The target is a predicted nuclease of the RNase H fold, HicB family, from unclassified Candidatus Kentron.

Its sequence, possibly a single domain of the protein: MKLKILFHQAEEGGFWAEIPGLPGCISEGDDFDETLANIREAAEGWIAVATDRALSREKSSEKAQVAEIEL

The starting nanobody, numbered sequentially along the chain: QLQLVESGGGLVQAGGSLRLSCTASGRLGFMGWFRQGPGKEREFVASIFSPIGATYYADSVKGRFTISRDNAKNTLYLQMNSLKSEDTAVYYCAKAPGVIIGIDDYSESAYDVWGKGTRVTVSS

Computed backbone of the complex, before any changes:
């Protein structure tokens, strides 16, 4: 699955990126390749944290089960 | 290899002020201040995304502490005002490759480069 990002050149040098579909998911780097790698890591972390928070809200439900998929 | 060096710690009386600095060997980015008080786990204090200057604060320091940066000097600052005894801690500067800004989880595990810390002691 592919996520679209917005890539920015920082005024004082370097770059930063954001993912519009994941509010607050941003990264920075010295070049495009570094920034791309960093936004990928940031996206994985963003989803992990959001998922952990959602699962914590479901903690009292004995009927729900957790399963995993790979995208 | 980015290196971070904190300075400006010391002994200060309650109600006083202190300014911490963090000098980086390279470009700033997602920067944060953390602190570890006696017998406590390290906790988030404040963060800044240096390209646009967006800032975030822990509730315990909001209104008293100000994080800022000078990108040209690769230097991060923490201005600490109205200091309390509970602010006594070793303060650490840190950088993250990516930080989740839209989620209230400023975990130290998101930061991968750390300074050695500077000690702040607030006396009554």
């Amino acid at each position: 699955m592919k996520l679209k990002i917005l890539f920015h050149q920082a005024e004082e040098g370097g770059f930063w990126a954001e993912i519009p579909g994941l509010p607050g998911c941003i990264s920075e780097g010295d070049d495009f390749d570094e920034t791309l790698a960093n936004i990928r890591e940031a996206a994985e972390g963003w989803i992990a944290v959001a998922t952990d928070r959602a699962l914590s809200r479901e903690k009292s439900s004995e009927k729900a089960q957790v399963a995993e998929i790979e995208l | 290899q980015l290196q971070l060096v904190e300075s400006g710690g010391g002994l200060v009386q309650a109600g006083g002020s202190l300014r911490l600095s963090c000098t980086a060997s390279g470009r700033l980015g997602f920067m944060g201040w953390f602190r570890q008080g006696p017998g406590k786990e390290r906790e988030f204090v404040a963060s800044i995304f240096s390209p646009i200057g967006a800032t975030y604060y822990a509730d315990s320091v909001k209104g008293r502490f100000t994080i800022s940066r000078d990108n040209a000097k690769n230097t991060l600052y923490l201005q600490m005002n109205s200091l309390k005894s509970e602010d006594t801690a070793v303060y650490y500067c840190a950088k993250a490759p990516g930080v989740i800004i839209g989620i209230d989880d400023y975990s130290e595990s998101a930061y991968d480069v750390w300074g050695k810390g500077t000690r702040v002691t607030v006396s009554s």

Nothing here is measured: structures and binding effects alike are computational predictions.

The first mutant, P97→L/G102→D, is predicted to leave binding about unchanged. Both positions lie in the binder's CDR3 loop. The starting design has no reliable placement on the target, so we have no old contacts to compare. L97 finds no steady partner, and although D102 forms a salt bridge with R53 on a target helix, the pair brings no net gain. We keep the starting design.

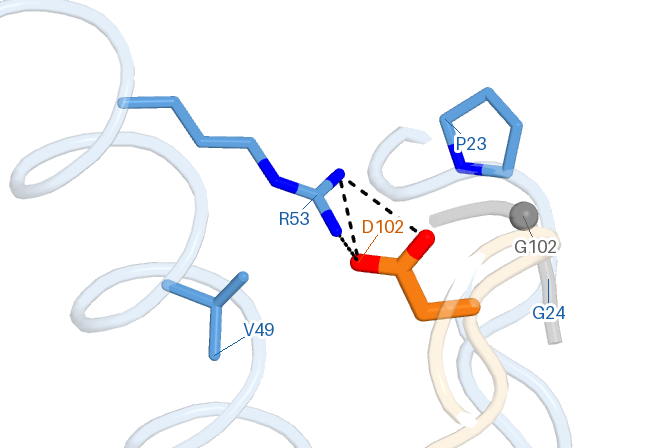
G102→D near target P23, G24, V49 and R53, with the old side chain in gray, the new one in orange and target residues in blue. These views use one predicted model apiece and draw its polar contacts as dashes; the text counts only contacts that most of the models share.

Applied to that design, R27→Q/I103→R is predicted to be detrimental to binding. It removes a positive charge from CDR1 and puts one in place of a hydrophobic side chain in CDR3. Neither version docks convincingly, so contacts cannot tell us why.

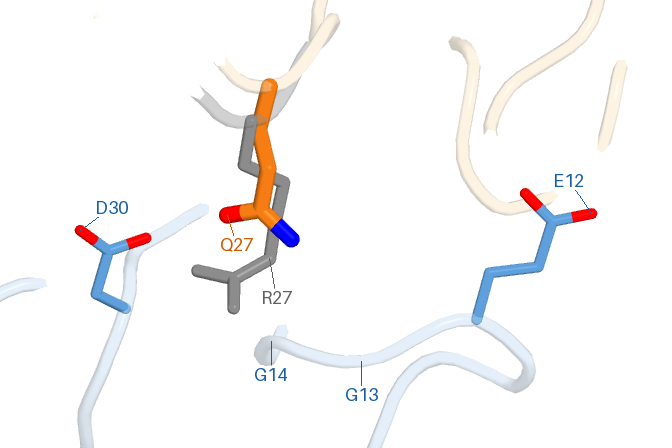
R27→Q beside target E12, G13, G14 and D30.

In modelled binding, the F49→Y/P97→M mutant is impaired. It adds a hydroxyl to an aromatic ring in CDR2 and trades a rigid CDR3 proline for a flexible residue. Its placement remains uncertain, and we cannot separate the two effects.

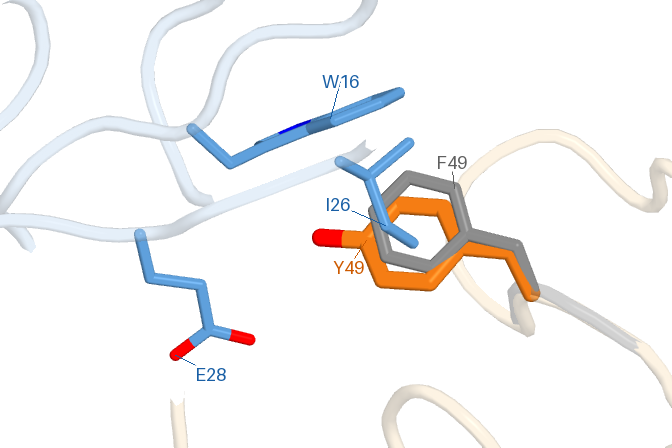
F49→Y with target W16, I26 and E28, the old binder laid onto the new pose.

With F49→M/G102→Y, we expect a looser binder than the best design so far, still the starting one. CDR2 loses an aromatic ring and CDR3 gains one, but there is no dependable interface to interpret.

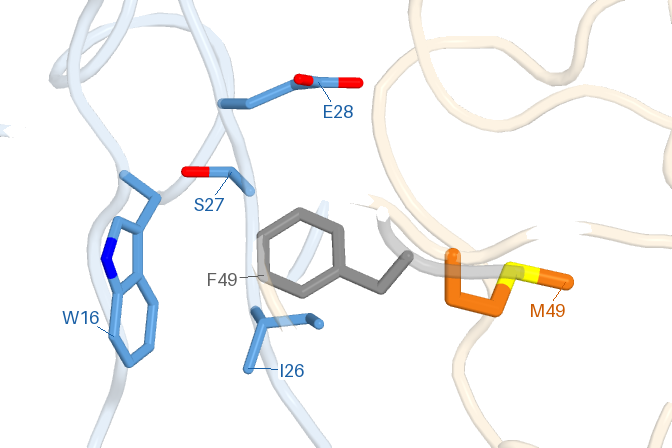
F49→M near target W16, I26, S27 and E28.

G29→N/D104→E weakens predicted binding. A CDR1 glycine acquires a polar side chain, and a CDR3 acid grows by one carbon. The binder again fails to settle anywhere definite, leaving the cause open.

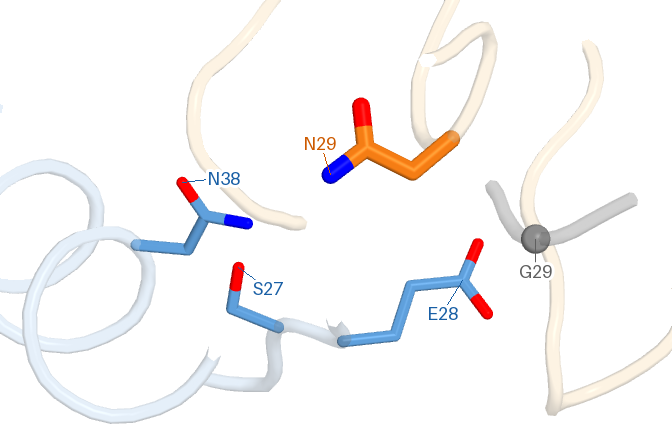
The binder's G29→N near target S27, E28 and N38.

I52→T/G102→F is predicted to benefit binding, and it becomes the best design so far. Now we have a pose to read. In CDR2, the smaller, more polar T52 rests against W16 on a target strand, while the binder's F102 only grazes G24 in a target loop. Threonine may suit a partly exposed spot beside tryptophan, and replacing glycine may restrict CDR3, but neither mutation can take the credit alone. Both carry forward.

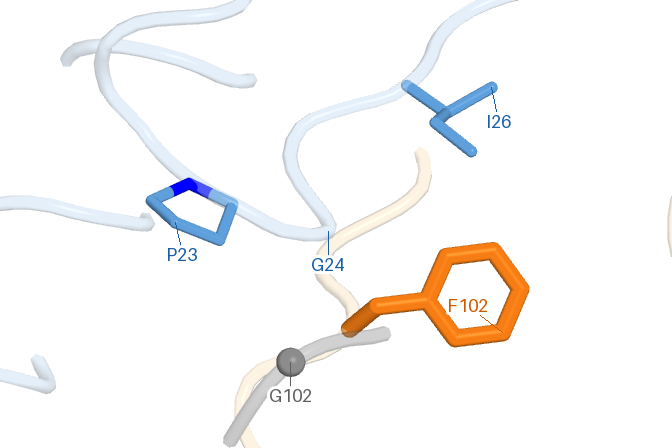
G102→F with target P23, G24 and I26.

On this new background, computed binding is impaired for F49→M/I101→L. Beforehand, the binder's F49 lies across the target's strand residues W16, I26 and E28, and its I101 sits against G45 on the target helix. Afterward, the pose is uncertain. Both replacements are hydrophobic, which suggests that shape matters: methionine lacks the flat ring, and leucine branches at a different carbon.

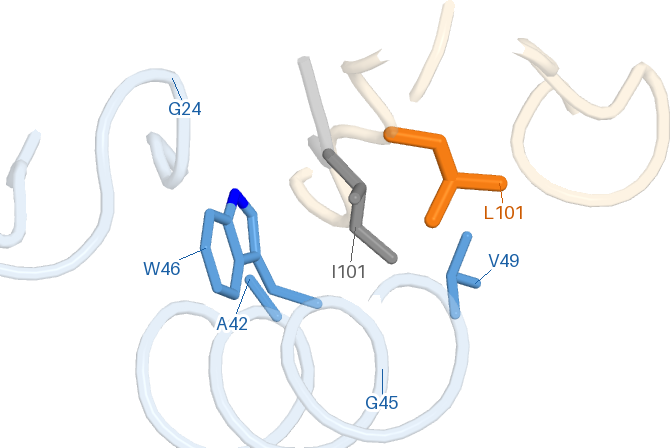
I101→L among target G24, A42, G45, W46 and V49.

R27→L/F102→L is expected to bind far more loosely than the best design so far. The binder's R27 makes salt bridges with target E28 and D30 and a hydrogen bond to the backbone of target G29. Leucine can do none of this, and the mutant has no reliable placement. Since F102 only brushes the target, losing the arginine is the likelier cause, though it is not tested alone.

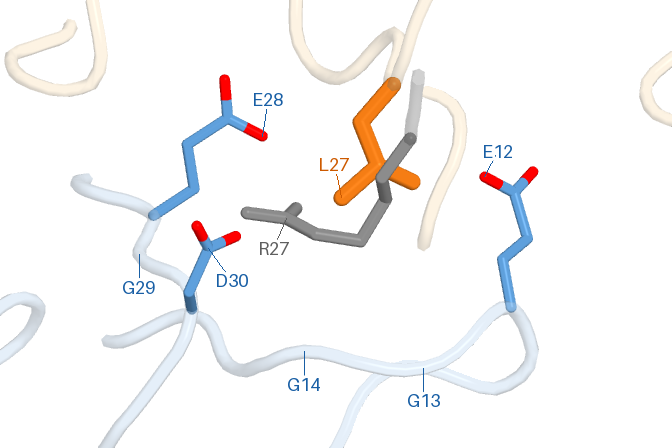
R27→L with target E12, G14, E28, G29 and D30.

A96→R/I103→P strengthens predicted binding, and both mutations join the best design so far. Binder position 96 makes no steady contact as either alanine or arginine. I103 has none either, but P103 nestles against target G24. A compact ring can approach a glycine closely, and proline may also stiffen CDR3. R96 could still help indirectly, perhaps through its charge, since the target is acidic.

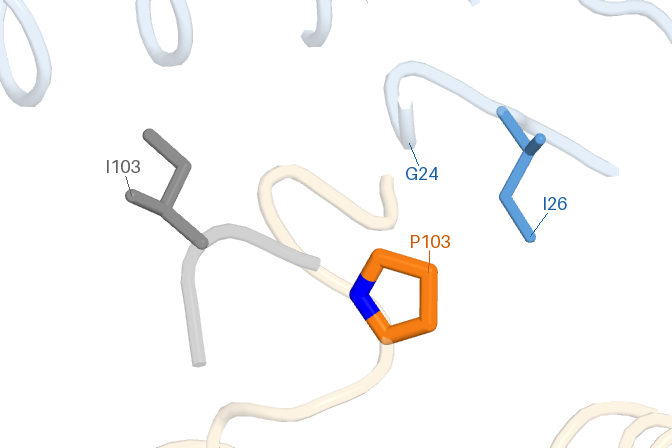
I103→P beside target G24 and I26, the old binder laid onto the new pose.

Applied to this binder, I101→P/A110→V is predicted to be strongly detrimental. The binder's I101 by now touches G45, W46 and V49 on the target helix, while A110 has no steady contact. The mutant loses its defined pose. Proline might disturb the packing, or the bulkier valine might shift CDR3 from outside the interface; this pair cannot tell us which.

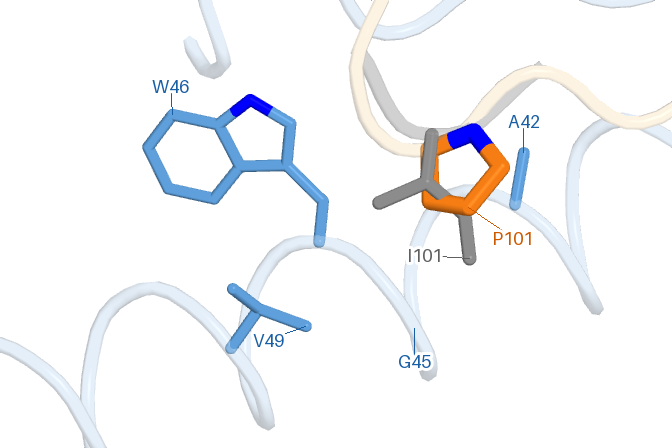
I101→P facing target A42, G45, W46 and V49.

In predicted binding, the A54→K/I101→P mutant is greatly improved, and it becomes the best design so far. P101 keeps the contacts with target G45 and W46 and trades V49 for A42, while the binder's F102 gives up a contact with target R53. Position 54 has no steady partner before or after. The small alanine and glycine on the target helix plausibly leave a shallow seat for the proline ring. But the previous mutant has the same proline, so the accompanying mutation matters: V110 may hurt, K54 may help, or both. The contacts do not settle it.

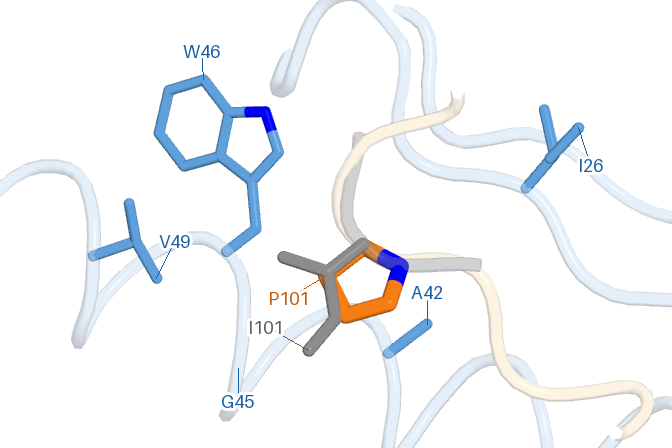
I101→P with target I26, A42, G45, W46 and V49.

With G29→A/P103→G, we expect a far looser binder. The binder's G29 lightly touches target E28 and its P103 rests on target G24, whereas the mutant cannot be placed with confidence. Even a methyl group may crowd position 29, and glycine at 103 both removes the ring and frees the backbone.

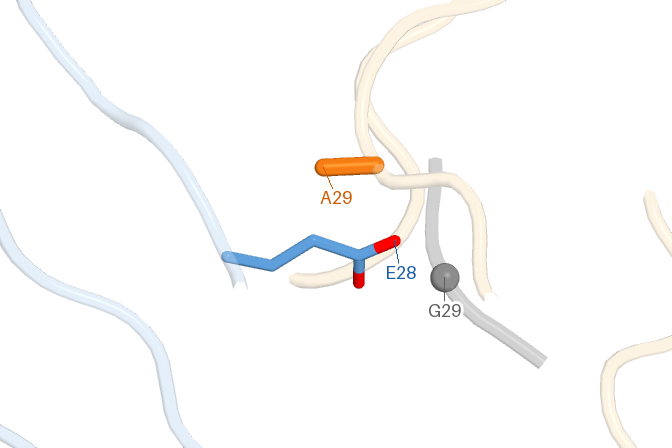
The binder's G29→A beside target E28.

F30→Y/P101→K greatly weakens modelled binding. Y30 leans on target I26 just as F30 does. K101, however, keeps only target G45, losing A42 and W46, and the binder's R27 slips off target G14. That points toward a long, charged lysine fitting the shallow helix surface poorly, although the new hydroxyl at 30 may also carry a cost.

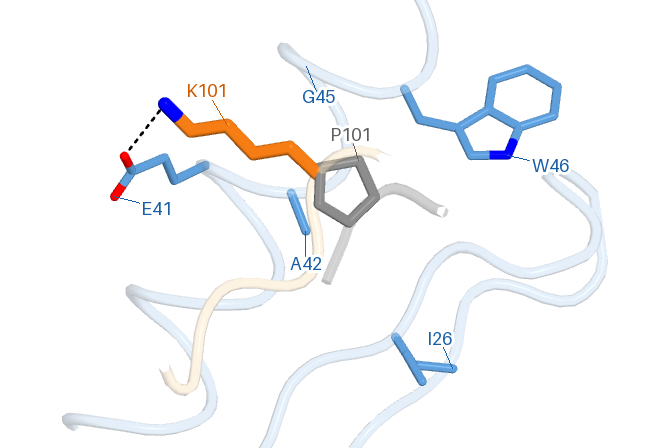
P101→K near target I26, E41, A42, G45 and W46.

F30→V/G98→R is predicted to be detrimental to binding. R98 preserves the glycine's backbone hydrogen bond with target E28, lies against target E28 and G29, and adds salt bridges to target D30 and E34. The binder's R27 also picks up target E12 and G13. Against that, the smaller V30 leaves target I26 and only skims E28, the binder's R27 and K95 both lose their salt bridges with E28, and its N71 loses a hydrogen bond to target E12. The new contacts seem to come at the expense of a better network.

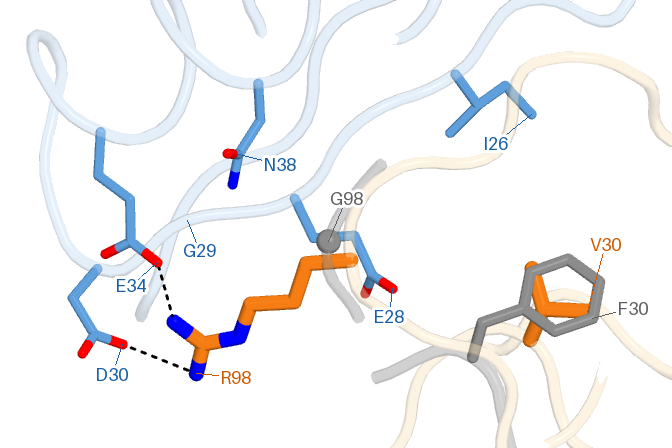
G98→R and F30→V with target I26, E28, G29, D30, E34 and N38.

Computed binding is severely impaired for T52→I/G98→Y. In the best design so far, T52 meets target W16 and G98 pairs backbone to backbone with target E28. The mutant has no trustworthy pose. Tyrosine may be too bulky where the chains run so close, and returning to isoleucine at 52 may undo part of an earlier gain.

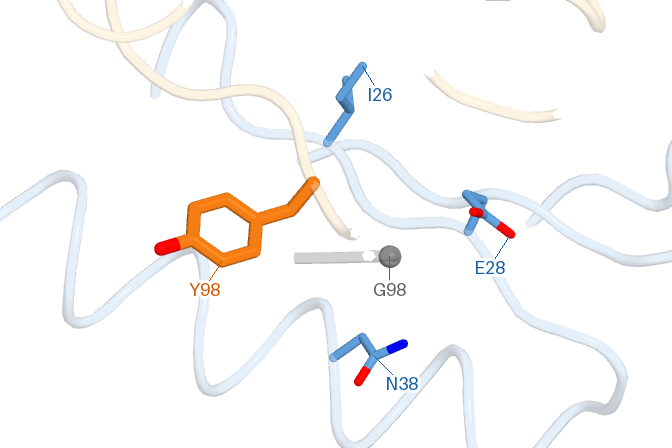
G98→Y near target I26, E28 and N38, the mutant laid onto the earlier design's pose.

G29→H/K95→N is expected to bind far more loosely than the best design so far. Both original binder residues meet target E28, G29 with a light touch and K95 with a salt bridge. After mutation the docking is uncertain. Asparagine lacks lysine's reach and charge, and histidine may crowd the same site.

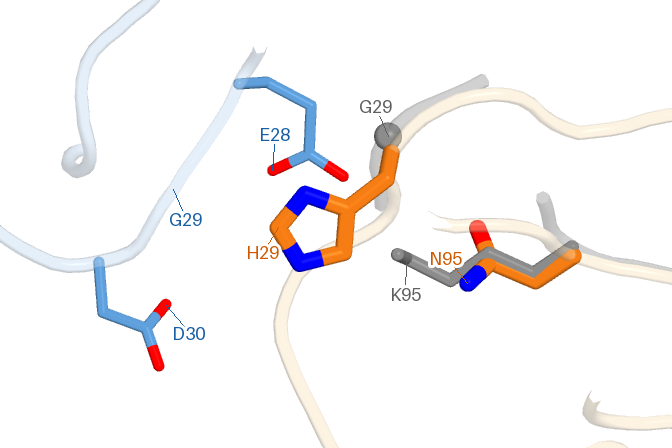
The binder's G29→H and K95→N near target E28, G29 and D30, the mutant laid onto the earlier design's pose.

R27→E/I100→M sharply weakens predicted binding. The binder's R27 touches target G14, bonds to the backbone of target G29 and pairs with E28 and D30, acids that would presumably repel a glutamate. Its I100 both packs against target I26 and hydrogen-bonds to it through the backbone, a strand-like arrangement that β-branched isoleucine may support better than methionine. No clear pose survives, and either mutation could contribute.

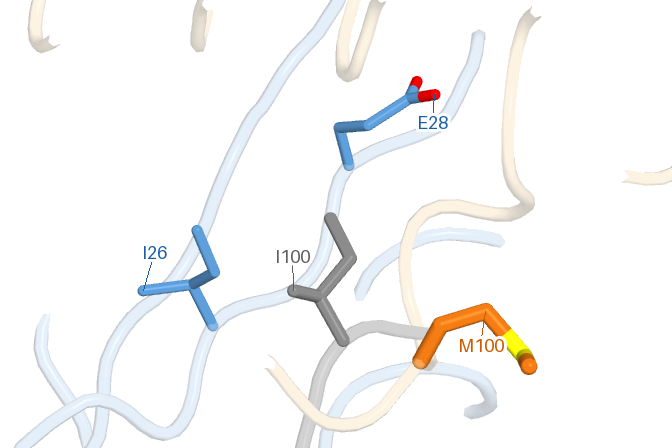
I100→M beside target I26 and E28, the mutant laid onto the earlier design's pose.

The best design overall therefore carries I52→T/A54→K/A96→R/I101→P/G102→F/I103→P. It is predicted to bind far better than the start, with a confidently modelled interface.

Its sequence: QLQLVESGGGLVQAGGSLRLSCTASGRLGFMGWFRQGPGKEREFVASIFSPTGKTYYADSVKGRFTISRDNAKNTLYLQMNSLKSEDTAVYYCAKRPGVIPFPDDYSESAYDVWGKGTRVTVSS

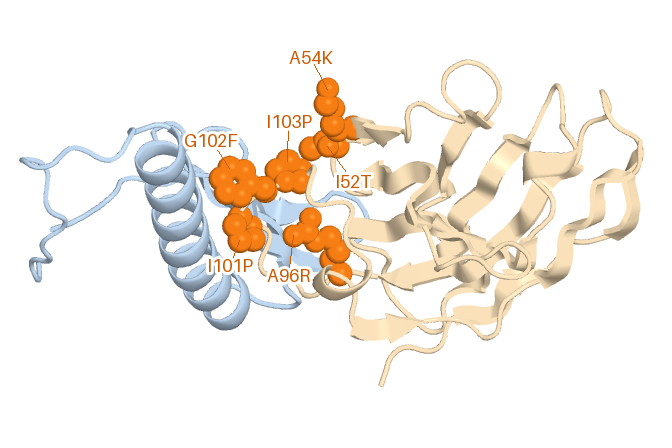
The whole final complex, with the target pale blue, the binder pale orange and the side chains that differ from the start as orange spheres.

So what does this target want? At its acidic E28 and D30, the predictions favor long, positive side chains, with the binder's R27 reaching both and K95 sharing E28. The binder's N71 adds a hydrogen bond to target E12. Over the target's strands, they favor aromatic and compact residues: binder F30 on I26, F49 across W16, I26 and E28, and P51 and T52 against W16.

In CDR3, the favored design pairs the backbone of G98 and I100 with target E28 and I26, and offers nonpolar side chains to the target helix. Binder V99 meets N38, E41 and A42, P101 sits on A42, G45 and W46, and F102 covers W46 and V49, while P103 rests on the target's loop at G24. K54 and R96 make no steady contact, so their roles remain unclear.

Because every mutation comes paired with another, what to avoid is an inference. The predictions disfavor removing the binder's positive charge at 27 or 95, enlarging its glycines at 29 or 98, replacing its phenylalanines at 30 or 49, and putting lysine at 101 or glycine at 103. They also favor preserving the network around target E28 over adding salt bridges that displace it.